Client: The target is a nuclear transport factor 2 family protein from Bacillaceae, and the binder is a nanobody.

Target sequence: MKVSNVSNLVRQYFTAYETKNKKTLDVLLSENFQFNSPVDDHINKKAYLQRCWPSSKHIQAYDIQNLLADGNEAVIRYECWLKSGTSYRNMEYFKIVGDKIEEIDVYFGYDLRKEFFSSAEGGNDG

Starting nanobody: QVQLQESGGGLVQAGGSLRLSCAGSGRQRIIIASAWFRQAPGKEREFVSSINTITGKTVYRDSVKGRFTIARDNAANAVYLQMNSLKPEDTAVYYCAAETLMYYETYWGQGTQVTVSS

Structure prediction before any mutation:
Amino acid sequence: MKVSNVSNLVRQYFTAYETKNKKTLDVLLSENFQFNSPVDDHINKKAYLQRCWPSSKHIQAYDIQNLLADGNEAVIRYECWLKSGTSYRNMEYFKIVGDKIEEIDVYFGYDLRKEFFSSAEGGNDG
Amino acid sequence: QVQLQESGGGLVQAGGSLRLSCAGSGRQRIIIASAWFRQAPGKEREFVSSINTITGKTVYRDSVKGRFTIARDNAANAVYLQMNSLKPEDTAVYYCAAETLMYYETYWGQGTQVTVSS
């Protein structure tokens, strides 16, 4: 399998999320697909589409910073811009078997120092 | 979906104390921050306190600092607000809120009434 084909499959995966194209995503994922992340670990294709795919509604765009492929594997580093106007950075591992994505492992890069629920504070309560 | 349920509100005399609890349920999510807000009749909802659930950093509205303490019990999936030295000005509906790590989604409770009589 050529390195450019692996990279193209990974890019198509992120494009499906940006365009909210579940049908394309379903075609890209193998029937033996396994997804791993800190919140949904060792889940199959059916569970992934039920639990993870709905979050695609929050996504505005991906800014792919690095996509590195070797053999049938790839690692991607990206910033994801949300429709809310904020962003986060992640890394993901991809394994390709045939022309299908067989495995994705997600490593969260969210900034834990981000201020949450911040609003005006202090003496003016009006 | 994350669901939040407040409890512990009620009527208390000025100078008294109450402890609010907020229990979370529903689909497993990593909560990055929990907060309490309050809204008195005819006023806008205002920030009271927050806690970053990972770092433990707390923030307080100036008017409650030293009187209120926010705490989170990660094992119980609950956040608490200990309110001491209560004043009539603290009378409001108190809402808990949680923000998830993924996509920074915010979830709100239904509110619990706190009434401080003079």
């Amino acid at each position: 399998m050529k390195v450019s084909n692996v990279s193209n499959l990974v890019r198509q995966y992120f494009t499906a999320y940006e365009t909210k194209n579940k049908k394309t995503l379903d075609v890209l994922l193998s029937e033996n697909f396994q997804f791993n992340s800190p919140v949904d670990d060792h889940i199959n294709k059916k569970a992934y589409l039920q639990r993870c795919w709905p979050s695609s509604k929050h996504i505005q765009a991906y800014d792919i910073q690095n996509l590195l492929a070797d053999g049938n594997e790839a690692v991607i580093r990206y910033e994801c811009w949300l429709k809310s106007g904020t962003s986060y950075r992640n890394m993901e591992y991809f394994k390709i078997v045939g022309d299908k994505i067989e495995e994705i492992d997600v490593y969260f890069g969210y900034d834990l120092r981000k201020e949450f629920f911040s609003s005006a504070e202090g003496g003016n309560d009006g | 979906q994350v669901q939040l349920q407040e409890s512990g509100g009620g009527l208390v005399q000025a100078g008294g104390s109450l402890r609010l609890s907020c229990a979370g349920s529903g689909r497993q999510r990593i909560i990055i921050a929990s907060a309490w807000f309050r809204q008195a009749p005819g006023k806008e909802r205002e920030f009271v306190s927050s806690i970053n659930t990972i770092t433990g950093k707390t923030v307080y509205r100036d008017s409650v600092k030293g009187r209120f303490t926010i705490a989170r019990d990660n094992a119980a999936n609950a956040v608490y607000l200990q309110m001491n030295s209560l004043k009539p000005e603290d009378t409001a509906v108190y809402y808990c809120a949680a923000e998830t790590l993924m996509y920074y989604e915010t979830y709100w409770g239904q509110g619990t009434q706190v009434t401080v009589s003079s």

What is the site like?

Consultant: It spans helices, strands and loops, including target residues V39, H58, Y88 and much of the stretch from F108 to N124. Numbering runs sequentially along each chain, with no antibody scheme. None of these nanobodies has been made or assayed; all structures and outcomes are computed.

Client: The first trial combines I32V in CDR1 with Y103T and Y104F in CDR3. What happens?

Consultant: It ranks about level with the start, which remains the working design. Neither has a reliable placement on the target, so there are no contacts to compare.

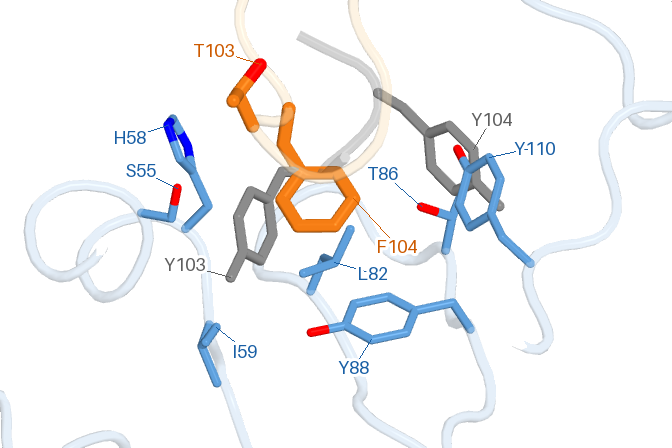
Y104F and Y103T near target H58, L82 and Y88, with old side chains gray, new ones orange and target residues blue. These views use one predicted model apiece and draw its polar contacts as dashes; the text follows the consensus of the predictions, so the two can differ.

Client: What about A35I, I54V and Y104E, one in each CDR?

Consultant: That scores below the start. It swaps an aromatic ring for an acid, among other changes, but the binding geometry is too uncertain to show a cause.

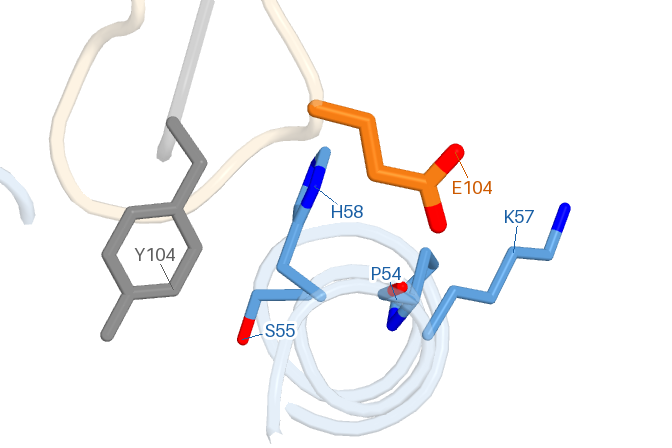
Y104E near target S55, K57 and H58, with the old binder overlaid on the new pose.

Client: And I30E in CDR1, with E99R and M102Y in CDR3?

Consultant: Predicted affinity is essentially unchanged, so the start stays. A defined pose does appear: E30 rests on target V39, R99 hydrogen-bonds to the backbone of target F116, and Y102 to target S37. Plausible contacts alone do not guarantee a higher rank.

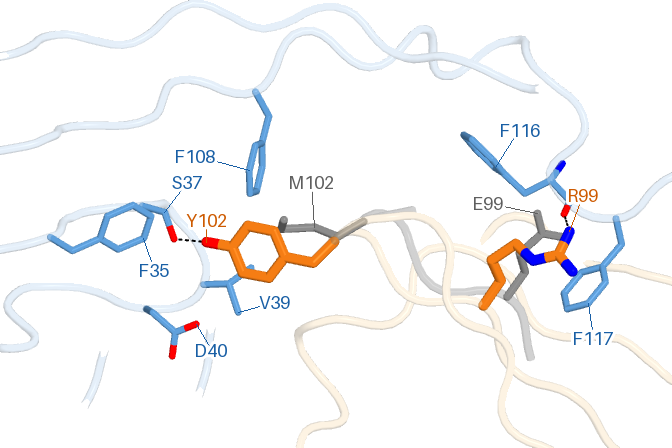
M102Y and E99R with target S37, V39, F108, F116 and F117.

Client: How do S34Y in CDR1 and L101I in CDR3 fare?

Consultant: They roughly tie with the start and are not kept. An added ring and a rebranched side chain leave the placement unresolved.

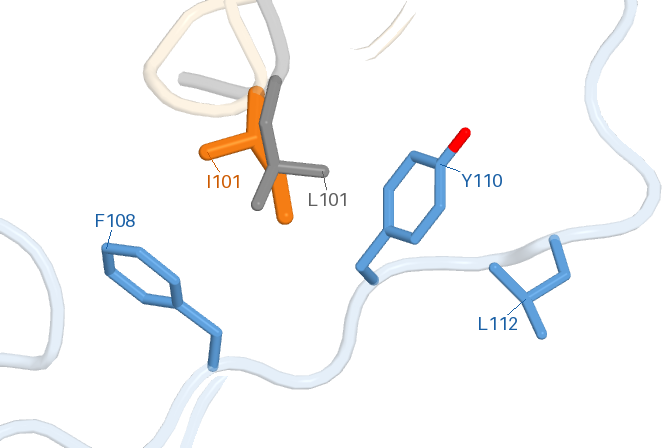
L101I beside target F108, Y110 and L112.

Client: Suppose each CDR gains an aromatic: A35F, V59Y and E105Y?

Consultant: The trio underperforms in silico. Rings can bury plenty of surface, but no dependable pose shows these doing so.

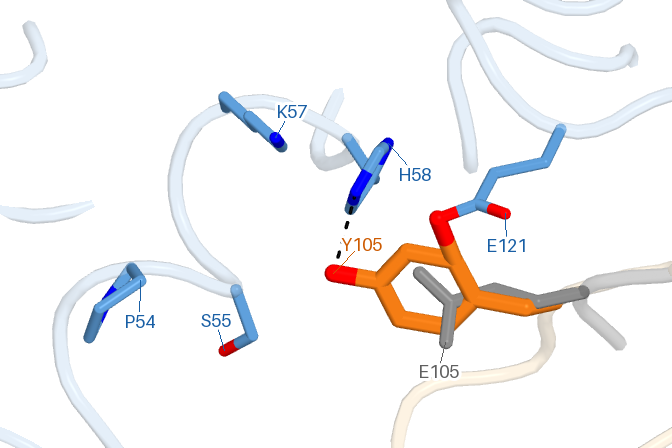
E105Y near target P54, K57 and H58.

Client: What of S34T in CDR1, plus Y103D and E105D in CDR3?

Consultant: Predicted affinity falls. CDR3 loses a ring and gains negative charge, though no trustworthy contacts link either change to the result.

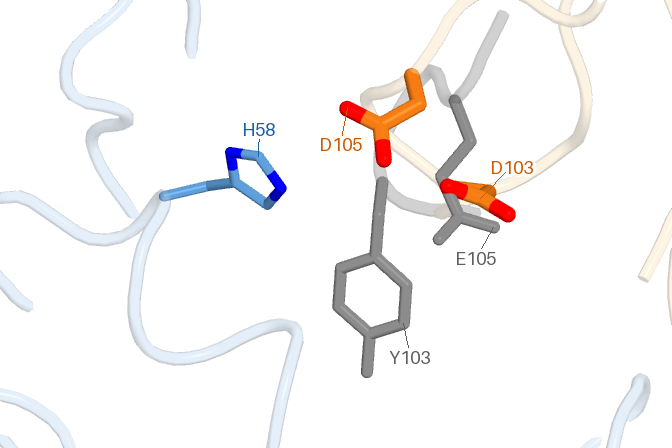
Y103D and E105D near target H58, with the old binder overlaid on the new pose.

Client: And S50W in CDR2, with M102F and Y103Q in CDR3?

Consultant: This trial ranks lower than the start. Its docking is again uncertain, leaving the cause open.

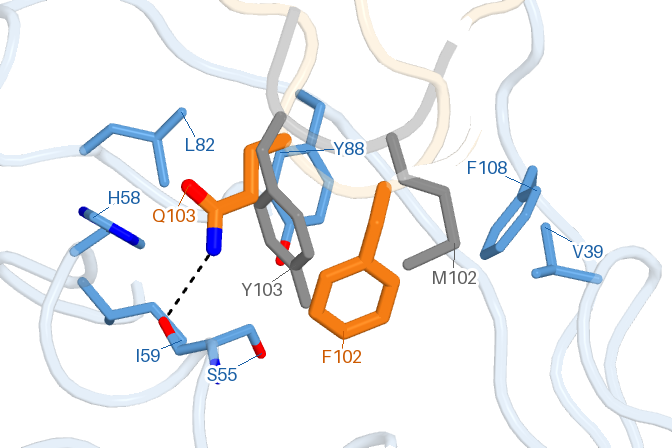
Y103Q and M102F among target H58, Y88 and F108.

Client: What comes of A35T in CDR1, with A98D and Y103V in CDR3?

Consultant: It scores below the start too. Two alanines become larger and more polar, but without a credible pose I cannot blame any one substitution.

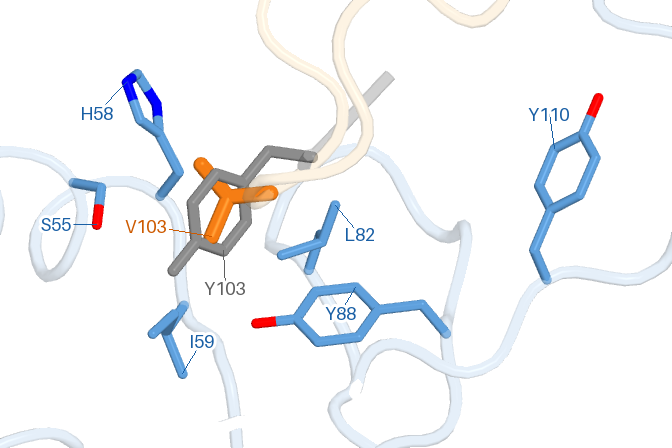
Y103V near target H58, L82 and Y88.

Client: What does R29N in CDR1 do alone?

Consultant: It outperforms the start in silico and becomes the working design. The nanobody now takes a defined position, with N29 lying against target V39 and hydrogen-bonding to its backbone. A short, neutral amide may suit that loop better than a long, charged arginine.

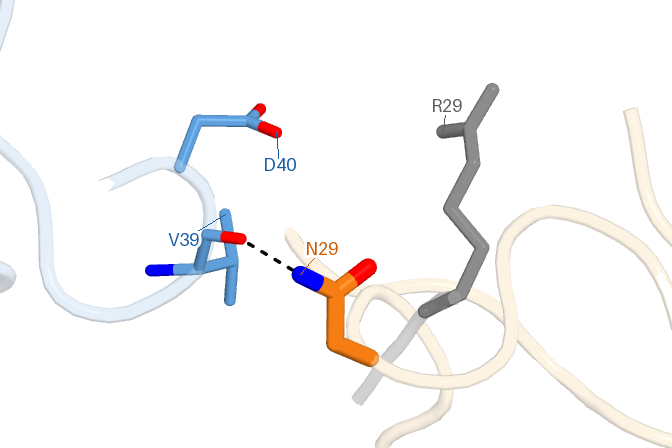
R29N beside target V39 and D40.

Client: From there, what about N29I, with A98V and L101N in CDR3?

Consultant: Predicted affinity falls, so the working design stands. The pose becomes uncertain, where previously N29 bonded to target V39, L101 lay against target F108 and Y110, and A98 grazed target F117. Isoleucine's side chain cannot hydrogen-bond, and asparagine is a polar partner for those rings; either could contribute.

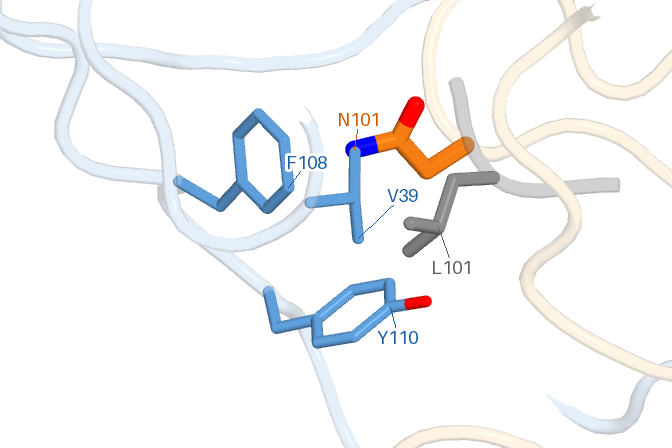
L101N with target V39, F108 and Y110.

Client: How about I32R in CDR1, with M102Q and Y103M in CDR3?

Consultant: That ranks higher, and all three carry forward. R32 keeps isoleucine's contact with target F116 and adds a hydrogen bond to the backbone of target E115. Q102 likewise stays against target Y88 and F108 while gaining a bond to target N90. M103 retains target S55, H58 and Y88 but gives up I59 and L82.

Elsewhere, binder N52 reaches target F116 as binder Y104 leaves it, and binder R27 no longer sits near the like-charged target R51. Adding hydrogen bonds while preserving packing plausibly helps, but the credit cannot be divided.

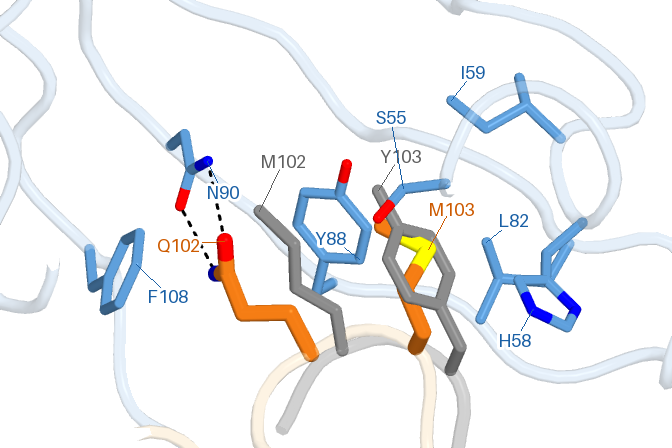
Y103M and M102Q among target H58, Y88, N90 and F108.

Client: And M103T with T106I, both in CDR3?

Consultant: The pair scores above the working design and is adopted. T103 touches only target H58, dropping S55 and Y88, while I106 meets target F117 as threonine did. Isoleucine may be a better nonpolar partner for that ring, though the contacts alone don't explain the gain.

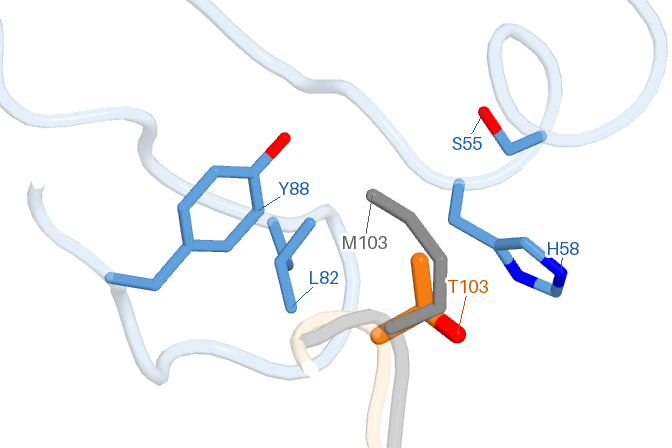
M103T near target S55, H58 and Y88.

Client: What does L101I in CDR3 do by itself?

Consultant: Predicted affinity holds about steady, and leucine stays. The side chain moves from target Y110 to V39 and F108, apparently an even exchange of hydrophobic surfaces.

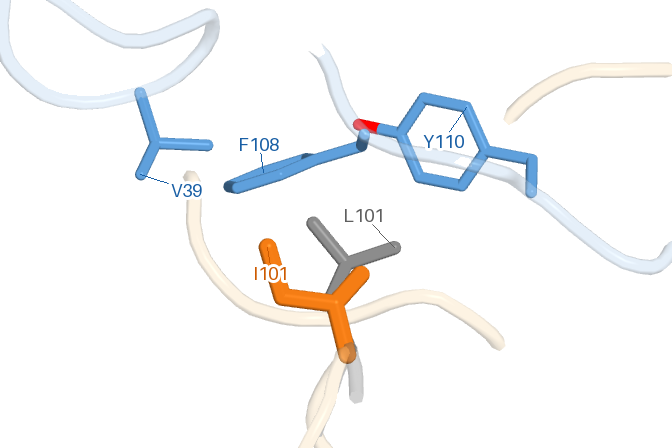
L101I with target V39, F108 and Y110.

Client: And L101I together with Y104F in the same loop and N52P in CDR2?

Consultant: Predicted affinity rises, making this the working design. I101 repeats its switch, P52 keeps the contact with target F116, and F104 keeps those with target L82, T86 and K114. Binder I106 also reaches target A120. Since L101I alone is neutral, the gain probably involves the other substitutions or the combination. Proline may stiffen CDR2, and phenylalanine has no hydroxyl to bury.

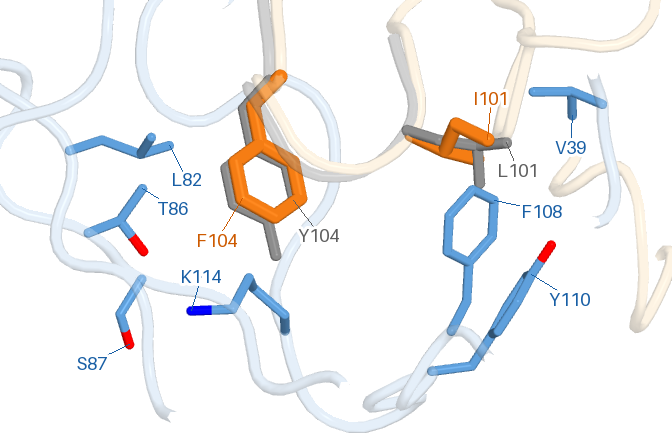
Y104F and L101I among target V39, L82, T86, F108 and K114.

Client: What happens with I30V in CDR1 and A97R in CDR3?

Consultant: The design ranks far lower. V30 still meets target V39, but R97 only brushes target F117 and G123, whereas alanine sat against F117. The nanobody shifts, and its A33, A35 and F37 all lose that ring, although its F47 gains it. A long, charged side chain probably disrupts the nonpolar pocket around target F117.

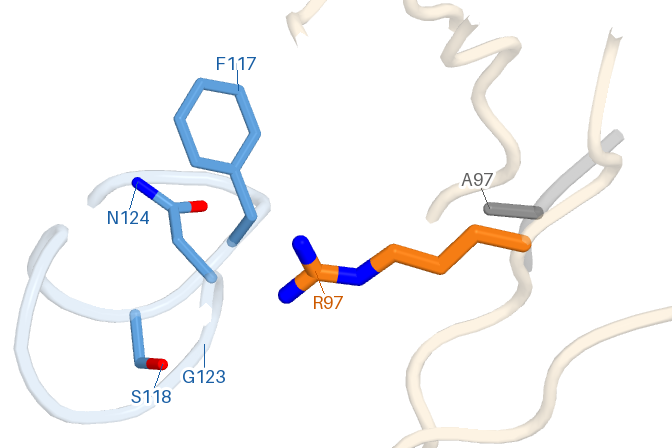
A97R near target F117, S118 and G123.

Client: What about R32E in CDR1 with E99D in CDR3?

Consultant: That scores far below the working design. E32 forms a salt bridge with target K114 and touches target Y110, but the bond to the target's E115 backbone disappears. The shorter D99 still touches target F116 and F117, yet loses the F117 backbone bond. The pose also moves, separating binder I101 from target V39 and binder T103 from target H58. The new salt bridge seems poor compensation.

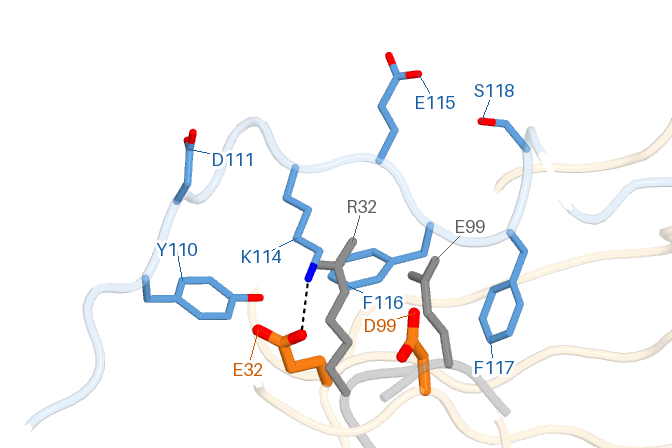
R32E and E99D with target K114, E115, F116 and F117.

Client: And A33L in CDR1, with P52M and I54V in CDR2?

Consultant: They underperform by a wide margin in silico. L33 keeps alanine's partners, target F116 and F117, but M52 leaves F116 for target Y110 and E115, and V54 loses a faint touch on Y110. Binder R32 and E99 both lose target F116, and R32's backbone bond moves from target E115 to K114. Binder K57 gains a salt bridge to target E115, and binder V59 picks up F116. Even so, the added bulk may spoil the fit around that ring.

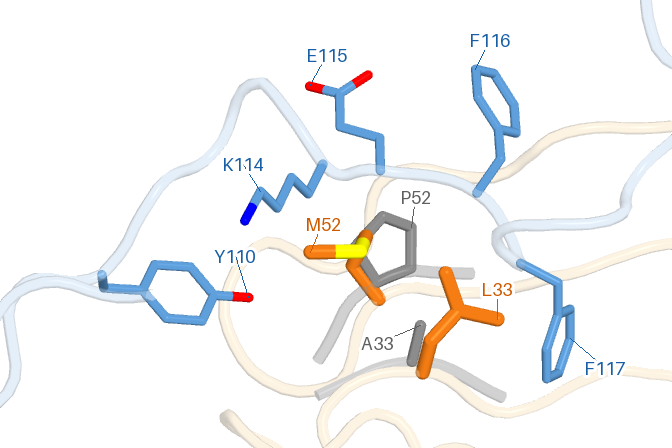
A33L and P52M near target Y110, E115, F116 and F117.

Client: How do R27W and R32W in CDR1 fare?

Consultant: Predicted affinity falls sharply, and no reliable pose remains. In the working design, R27 forms a salt bridge with target D40 and R32 bonds to the backbone of target E115. Bulky, neutral tryptophans probably cannot fill those roles, though their separate effects are unknown.

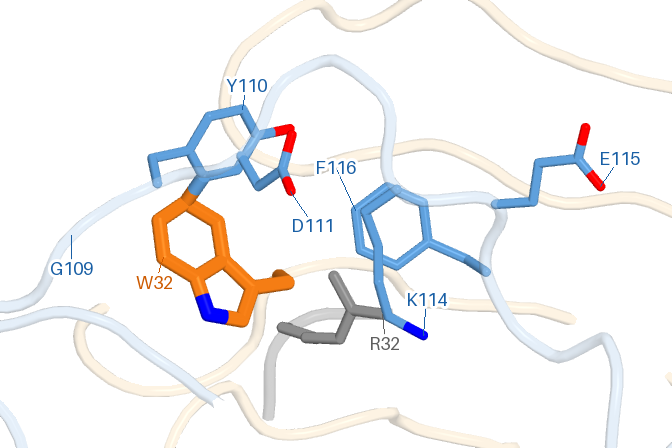
R32W near target Y110, E115 and F116.

Client: Which design is best overall?

Consultant: The one carrying R29N, I32R, N52P, L101I, M102Q, Y103T, Y104F and T106I. It ranks far higher than the start, with moderate confidence in its predicted interface.

Its sequence: QVQLQESGGGLVQAGGSLRLSCAGSGRQNIIRASAWFRQAPGKEREFVSSIPTITGKTVYRDSVKGRFTIARDNAANAVYLQMNSLKPEDTAVYYCAAETIQTFEIYWGQGTQVTVSS

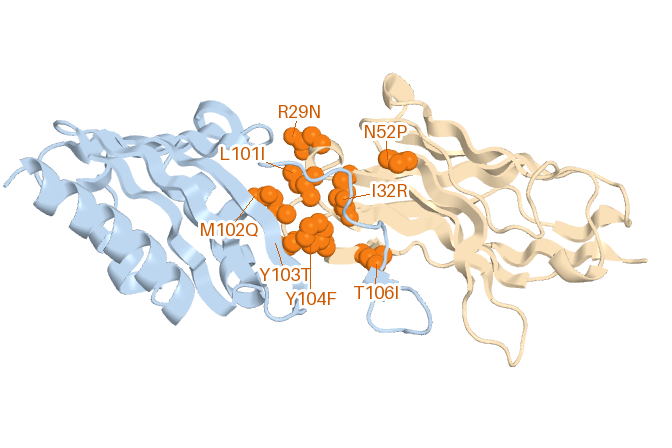
The whole final complex, with the target pale blue, the binder pale orange and side chains that differ from the start as orange spheres.

Client: So what does this target want from a binder?

Consultant: The predictions favor a close fit around target F116 and F117. Binder A33, A35, P52 and A97 supply compact side chains there, alongside hydrophobic F37 and I106. They also favor polar groups with suitable reach: binder N29, R32 and E99 bond to the target backbone at V39, E115 and F117, while binder Q102 bonds to target N90 and binder R27 pairs with target D40. Of these, only N29 shows its benefit in isolation.

In CDR3, leucine and isoleucine serve about equally at 101, a small threonine suffices at 103 beside target H58, and F104 offers a ring to target L82. The predictions argue against crowding binder positions 33, 52 and 97, replacing the arginines at 27 and 32 with tryptophan, reversing the charge at 32, or shortening E99, although each warning comes from substitutions made in combination.